# Nanobody design against a Streptomyces glyoxalase

Target, a glyoxalase from Streptomyces: MSTPAAGPPLPVTTLLAVAPVTDLPRATTWYTHLLGRPADTHPMPSLAEWQLTPDTWLQLFHSPEHAGSTLINIGVPDLDRALAELAERGLEADTPQEGAGGTVRFAALYDPEGNRVTLIEGRG

Starting nanobody, numbered sequentially along the chain: EVQLVESGGGLVQAGGSLRLSCVASGIIDPDSFMAWYRQPPGNERDWVATILMDIGDYADSVKGRFTVSRDNAKNTLYLQMNSLEPEDTATYYCWDYFNKIWGQGTLVTVSS

Structure prediction before any mutation:
């Protein structure tokens, strides 16, 4: 039996995930290869961003003091195809693993800063 | 409706310091990017600094001399400018990423 929260859920419209990096041009190149296209915008010199879905963004922010500790999970429809395409672009992932009794498959990549990007199939 | 108002500009001798303030008159996202830009006389706006929460990034020309910060309780963004040089003379503007709006600017003049 839970103690009910008062009021309605947070009405979320957008998610922006920020990955701090030490070398924005180098990181931007890596994410361009990961995502298969250049950044959608550079709102200021410190920031490069991609709109991953209508409501989600990935942002790279120049901040050497905070670089290398970001964990990002990205859902994809076909992990094997994604990994094959990434390999052709020179990006290597860890060996794919299974979770939840085989209903989820995933593999991690690491950007030049050490941020972990995990591709997940089966999460929706 | 959000408006940004800069203040704290003025005349200062080279080597001196100033602190600029940018007060928002509305809702700003305290976790969104804000920035300082400057426009030297007869020139285009140049980026000076970006802040996300309490984390700042700086143009090479001001790194080590300028510090950006914010006080969310006062809805205010600051720019601390130390070791000012005549080349820092400009109208300084704050910019809010969330609302895509500029302030009206505050003039800083650095005399030799």
């Amino acid at each position: 039996m839970s103690t009910p929260a008062a009021g309605p859920p947070l009405p979320v419209t957008t998610l922006l995930a920020v990955a701090p990096v030490t070398d924005l041009p180098r990181a931007t190149t890596w994410y361009t290869h990961l995502l298969g296209r250049p950044a959608d915008t550079h709102p200021m010199p410190s920031l490069a961003e991609w709109q991953l879905t209508p409501d989600t963004w990935l942002q790279l922010f120049h901040s050497p003091e905070h670089a290398g500790s970001t964990l990002i999970n990205i859902g994809v429809p076909d992990l094997d195809r994604a990994l094959a395409e990434l390999a052709e672009r020179g990006l290597e992932a860890d060996t794919p693993q299974e979770g939840a009794g085989g209903t989820v498959r995933f593999a991690a990549l690491y950007d030049p800063e050490g941020n972990r990007v995990t591709l997940i199939e089966g999460r929706g | 409706e959000v408006q940004l108002v800069e203040s704290g500009g003025g005349l200062v001798q080279a080597g001196g310091s100033l602190r600029l303030s940018c007060v928002a008159s509305g809702i700003i996202d305290p976790d969104s990017f804000m920035a300082w830009y400057r426009q030297p006389p007869g020139n285009e706006r140049d980026w000076v600094a970006t802040i996300l929460m309490d984390i700042g990034d700086y143009a090479d020309s001001v790194k080590g001399r300028f510090t950006v910060s914010r006080d969310n309780a006062k809805n205010t963004l600051y720019l601390q400018m130390n070791s000012l040089e005549p080349e820092d003379t400009a109208t300084y503007y704050c910019w809010d990423y969330f609302n895509k709006i500029w302030g009206q600017g505050t003039l800083v003049t650095v005399s030799s």

All structures and binding effects described here come from computation, and none has been measured.

## Phe33Tyr, Thr50Val and Tyr97Met

What happens when the starting binder, the first baseline, takes Phe33Tyr in CDR1, Thr50Val in CDR2 and Tyr97Met in CDR3?

The mutant scores far below the baseline and has no reliable pose. In the baseline, Phe33 rests on target Met44, Leu47 and Phe61, Thr50 hydrogen-bonds to target Ser46, and Tyr97 to target Glu49 and Gln59. Valine and methionine lack the hydroxyls for those bonds, while Tyr33 brings one into a hydrophobic patch. Any of these could contribute.

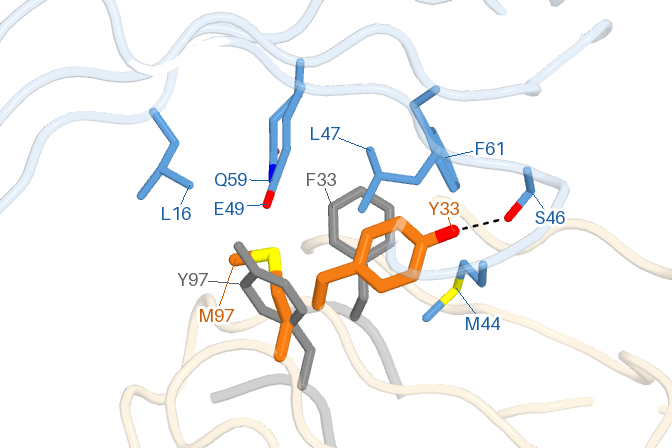
Phe33Tyr and Tyr97Met near target Met44, Leu47, Glu49 and Phe61, with old side chains gray, new ones orange and target residues blue. These views use one predicted model apiece and draw its polar contacts as dashes; the text goes by what most predictions agree on, which may be fewer bonds.

## Phe33Trp and Tyr97Leu

How does the binder fare with Phe33Trp and Tyr97Leu?

Predicted affinity falls sharply, and the binder cannot be placed with confidence. Tryptophan may crowd the space Phe33 fills. Leucine offers neither Tyr97's hydrogen bonds nor its flat ring against target Pro43 and Met44.

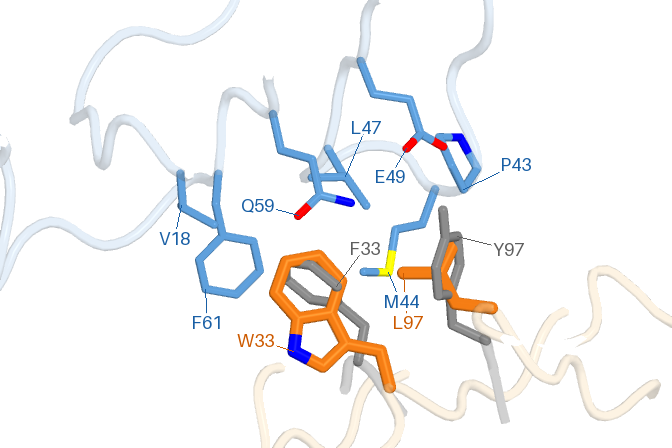
Phe33Trp and Tyr97Leu beside target Pro43, Met44, Leu47 and Glu49.

## Ile55Thr and Asp57Gln

What do Ile55Thr and Asp57Gln do in CDR2?

The calculation strongly disfavors them and gives no trustworthy complex. Baseline Ile55 lies against target Phe61 and His66, and Asp57 hydrogen-bonds to target Ser46 and His62. Threonine offers less nonpolar surface, and the longer, neutral glutamine may miss aspartate's partners.

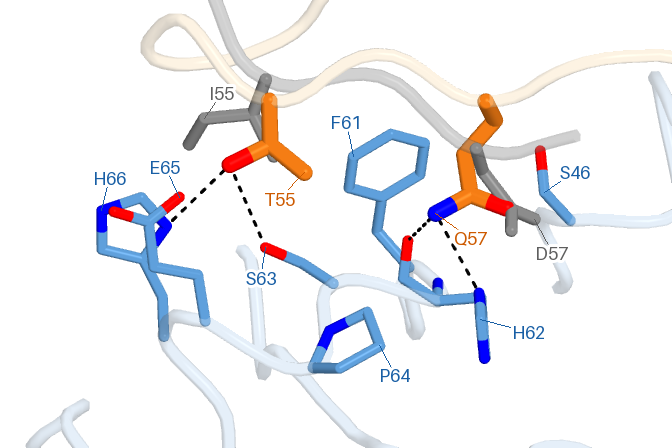
Ile55Thr and Asp57Gln near target Ser46, Phe61, His62 and His66.

## Leu52Phe and Lys100Asp

Does predicted affinity change with Leu52Phe in CDR2 and Lys100Asp in CDR3?

It rises, and this mutant becomes the baseline. Phe52 keeps leucine's partners, target Val18 and Phe61, and its broader ring may cover them better. Binder Phe33 now reaches target Gln59, while Tyr97 gains contact with target Leu47 and a hydrogen bond to Thr41. Neither residue at position 100 steadily touches the target, though the charge reversal could still matter.

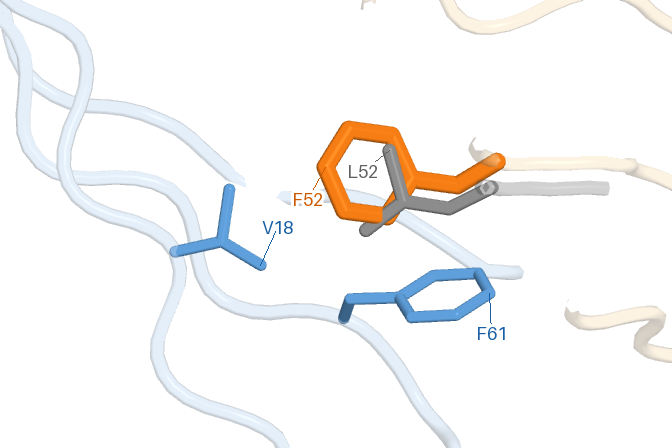
Leu52Phe with target Val18 and Phe61.

## Ala35Arg, Phe52Tyr and Tyr97Asn

Where do Ala35Arg in CDR1, Phe52Tyr and Tyr97Asn leave the design?

It scores far below the baseline, with its pose uncertain. Ala35 only grazes target Met44, and a long, charged arginine may not fit there. Tyr52 adds a hydroxyl at a nonpolar contact, and asparagine is probably too short to span Tyr97's partners, target Thr41 and Glu49.

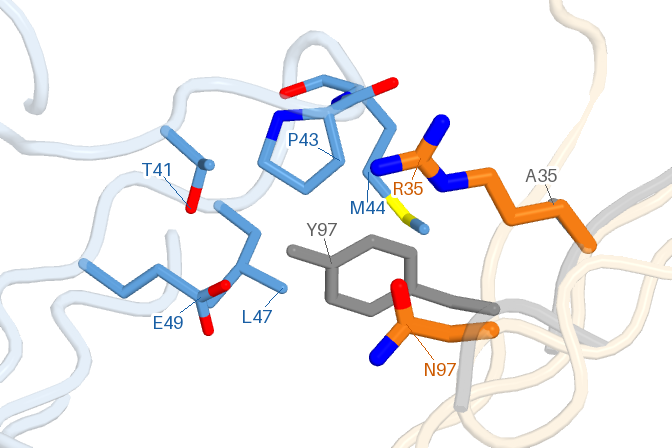
Ala35Arg and Tyr97Asn, laid onto the baseline pose, near target Thr41, Met44 and Glu49.

## Phe33Val and Phe98Leu

What is the effect of Phe33Val together with Phe98Leu in CDR3?

The predicted effect is negative. Val33 holds on to target Met44 and Leu47 but falls short of Gln59 and Phe61, and binder Asp57 also loses Phe61. Leu98 gives up phenylalanine's faint touch on target Leu16 and Gln59. Thinner packing is a plausible cause.

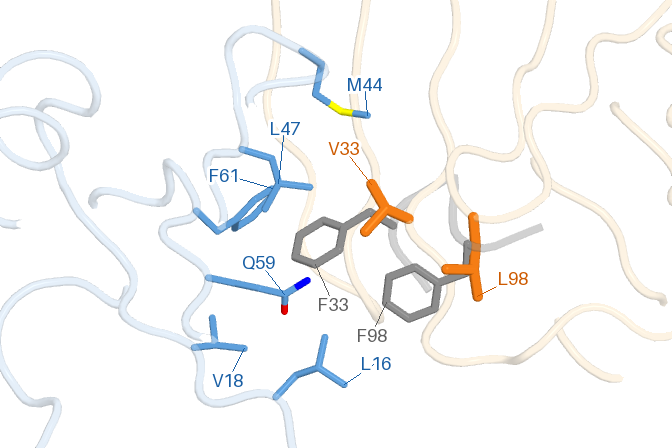
Phe33Val and Phe98Leu among target Leu16, Met44, Leu47, Gln59 and Phe61.

## Ile55Met and Phe98Pro

How do Ile55Met and Phe98Pro compare with the baseline?

The mutant scores above it and takes its place. Met55 meets target Phe61 and His66 as isoleucine does, and Pro98 has no lasting target contact. Binder Phe33 trades target Met44 for Val18, and Tyr97 loses its bond to target Thr41. These contacts do not explain the gain, though flexible methionine may fit better or proline may stiffen CDR3.

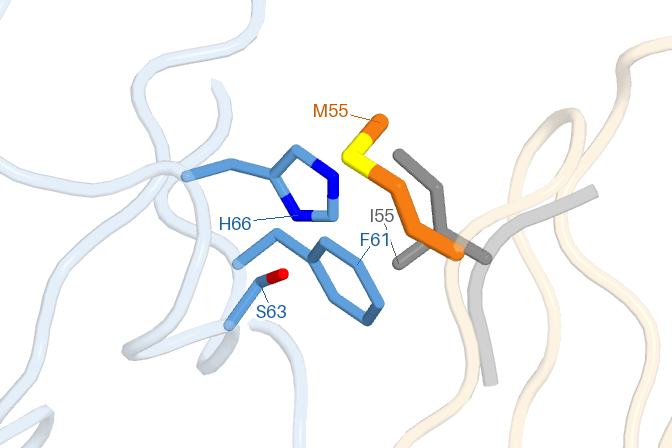
Ile55Met next to target Phe61, Ser63 and His66.

## Phe33Trp, Ala35Asp and Tyr97Phe

What follows from combining Phe33Trp, Ala35Asp and Tyr97Phe?

The predicted effect is strongly negative, and no dependable pose emerges. Phe97 keeps the ring but lacks the hydroxyl for bonding to target Glu49. Asp35 puts a charge beside nonpolar target Met44, and Trp33 again adds bulk, so the hydroxyl's own worth stays unknown.

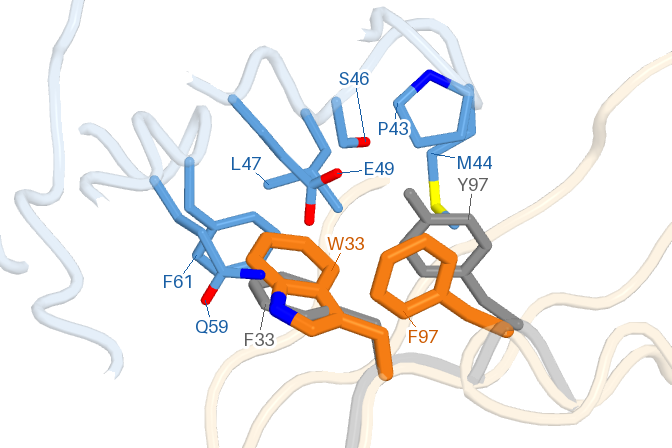
Phe33Trp and Tyr97Phe, laid onto the baseline pose, near target Met44, Leu47, Glu49 and Phe61.

## Thr50Ser and Asn99His

How does the calculation treat Thr50Ser with Asn99His in CDR3?

It disfavors the pair. Ser50 keeps the hydrogen bond to target Ser46 but, lacking threonine's methyl, stops packing against Met44 and Ser46. Position 99 has no stable target contact either way. Binder Phe33 and Ala35 gain target Met44 and Met55 gains Pro20, while Phe33 loses target Val18, Asp57 loses Phe61 and Tyr97 loses Met44. This reshuffling may leave a poorer fit.

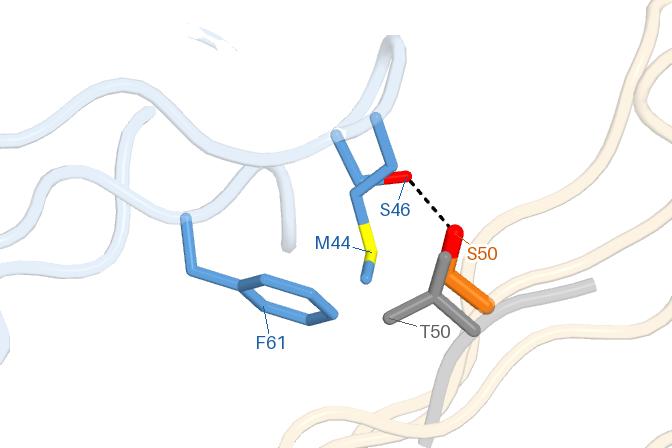
Thr50Ser beside target Met44, Ser46 and Phe61.

## Phe52Tyr and Asp57Glu

What comes of the chemically conservative replacements Phe52Tyr and Asp57Glu?

Predicted affinity falls steeply. Tyr52 still lies on target Val18 and Phe61. Glu57 keeps the bond to target His62 but loses Ser46 and touches Ser63 instead. Packing on target Ser46 passes from binder Thr50 to Trp47. The longer acid may overshoot its site, although the new hydroxyl at 52 could also be costly.

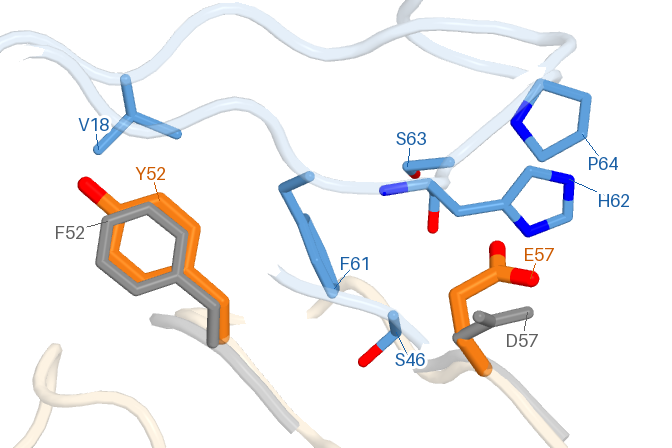
Phe52Tyr and Asp57Glu with target Val18, Ser46, Phe61, His62 and Ser63.

## Ser32Gly, Phe33Pro and Thr50Ser

How does the binder respond to Ser32Gly and Phe33Pro in CDR1, along with Thr50Ser?

The calculation favors this mutant, making it the new baseline. Pro33 sits on target Met44 and Leu47, giving up phenylalanine's contacts with Val18, Gln59 and Phe61. Binder Phe52 spreads onto target Leu47 and Gln59, and Ala35 settles against Met44. Ser50 retains the bond to target Ser46, and position 32 stays off the interface.

Phe52 appears to take over some of the old ring's work. Size alone cannot explain this, since Val33 is also small and its mutant scores lower. Loop shape or the accompanying replacements may make the difference.

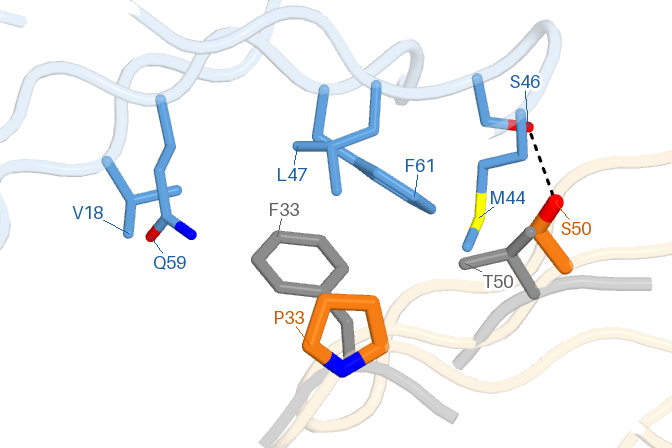
Phe33Pro and Thr50Ser near target Met44, Ser46, Leu47 and Phe61.

## Pro30Gly and Asp54Gly

What do Pro30Gly in CDR1 and Asp54Gly in CDR2 change?

Predicted affinity stays about level, so the baseline stands. Position 30 has no steady target contact before or after, and Gly54 gives up only a glancing touch on target His66. Both side chains seem peripheral.

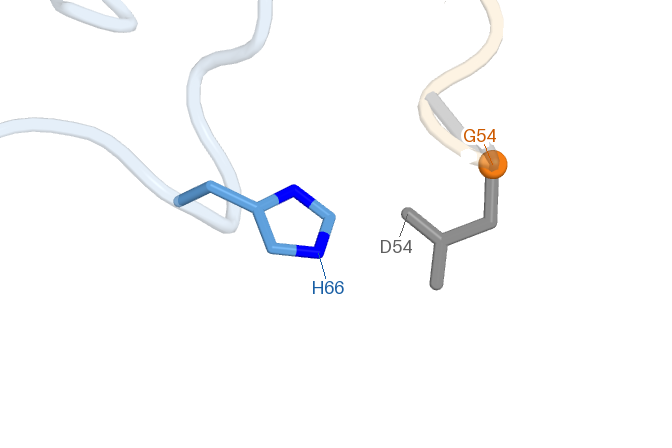
Asp54Gly near target His66.

## Gly56Ala, Asp57Gly and Tyr97Asp

What is the result of Gly56Ala and Asp57Gly in CDR2, plus Tyr97Asp?

This mutant is heavily disfavored by the calculation and lacks a credible pose. Gly56 only brushes target His62, so the other replacements are likelier causes. Gly57 has no side chain to bond with target Ser46 and His62, and Asp97 swaps the ring for a negative charge near target Glu49, which may repel it.

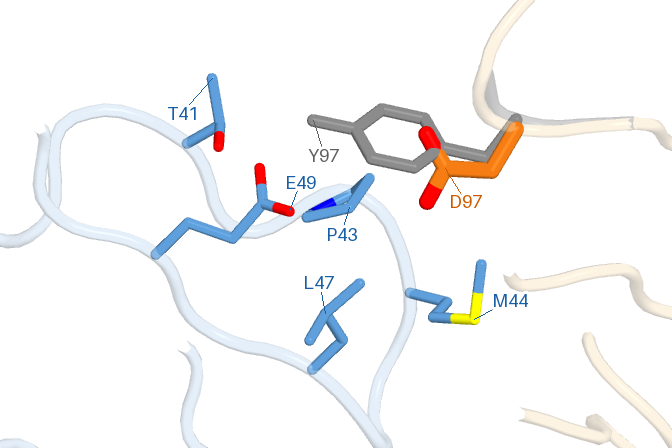
Tyr97Asp, laid onto the baseline pose, near target Thr41, Pro43, Met44, Leu47 and Glu49.

## Pro33Ser, Ala35Val and Asp57Tyr

How do Pro33Ser, Ala35Val and Asp57Tyr score?

They score far below the baseline, leaving the binder's placement in doubt. Serine puts a polar group where Pro33 meets target Met44 and Leu47, and valine may crowd Ala35's spot on Met44. A bulky tyrosine is unlikely to reproduce Asp57's bonds to target Ser46 and His62.

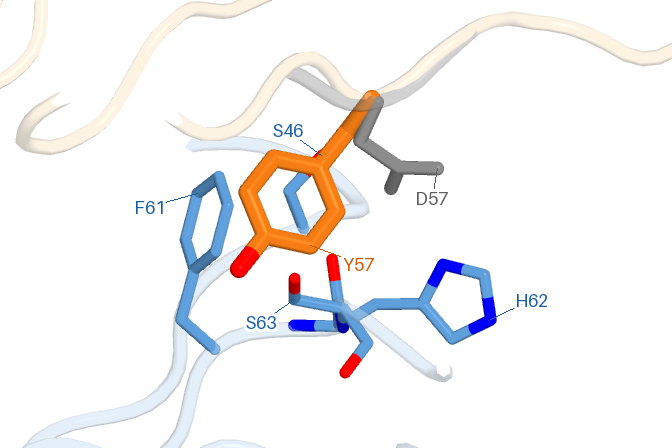
Asp57Tyr, laid onto the baseline pose, beside target Ser46, Phe61 and His62.

## Asp29Phe and Gly56Thr

What happens with Asp29Phe in CDR1 and Gly56Thr?

The predicted effect is roughly neutral, and neither is kept. Position 29 makes no regular target contact with either side chain. Thr56 only skims target Phe61 and His62, where glycine skims His62. Binder Pro33 loses target Met44 at no evident net cost.

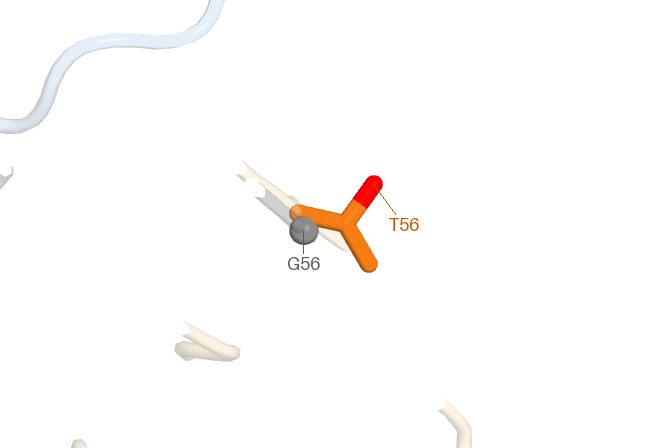
Gly56Thr, with no target residue close enough to be drawn.

## Gly56Thr and Asn99His

How does Gly56Thr fare alongside Asn99His?

The mutant scores about even with the baseline, which is retained. Thr56 again grazes target Phe61 and His62, Pro33 again loses target Met44, and His99 stays off the interface. This hints that Ser50 caused the earlier drop with Thr50Ser and Asn99His, and that its effect depends on its neighbors.

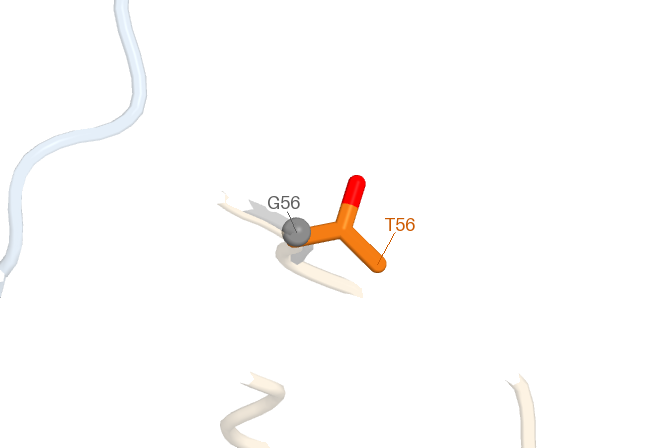
Gly56Thr, shown without target residues because none lies near enough.

## The overall best design

The best design carries Ser32Gly, Phe33Pro, Thr50Ser, Leu52Phe, Ile55Met, Phe98Pro and Lys100Asp. It scores far above the starting nanobody, and its interface is predicted with confidence.

Its sequence: EVQLVESGGGLVQAGGSLRLSCVASGIIDPDGPMAWYRQPPGNERDWVASIFMDMGDYADSVKGRFTVSRDNAKNTLYLQMNSLEPEDTATYYCWDYPNDIWGQGTLVTVSS

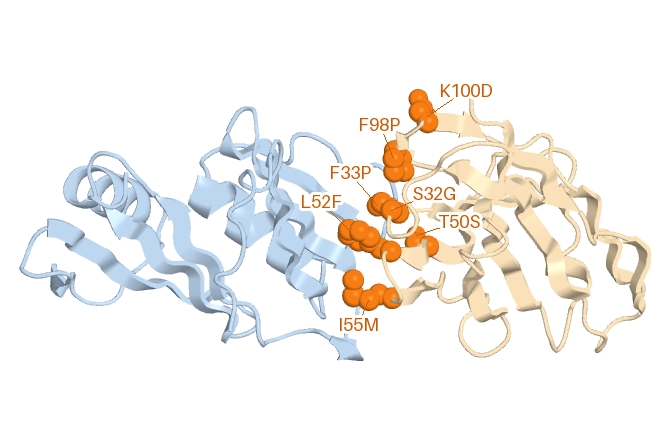
The whole final complex, with the target pale blue, the binder pale orange and side chains that differ from the start as orange spheres.

## What this target wants from a binder

The predictions favor nonpolar cover for the target's strand residues Val18, Leu47 and Phe61. Binder Phe52 reaches all of them, with Met53 on target Val18 and Met55 on target Pro20, Phe61, Ser63 and His66. The target's Pro43–Pro45 loop is cradled by compact Pro33 and Ala35 and by aromatic Trp47, Trp95 and Tyr97.

They also favor well-placed polar groups: a small hydroxyl side chain at binder position 50 for target Ser46, a short acid at 57 for Ser46 and His62, and tyrosine at 97 for Thr41 and Glu49. Every mutant that replaces Asp57 or Tyr97 scores far lower, although each carries other replacements too.

With the same caveat, the predictions argue against tryptophan or polar residues at binder position 33, anything larger than alanine at 35, tyrosine at 52 and threonine at 55. Positions 29, 30, 54, 56 and 99 appear tolerant, but the replacements tried there bring no predicted gain.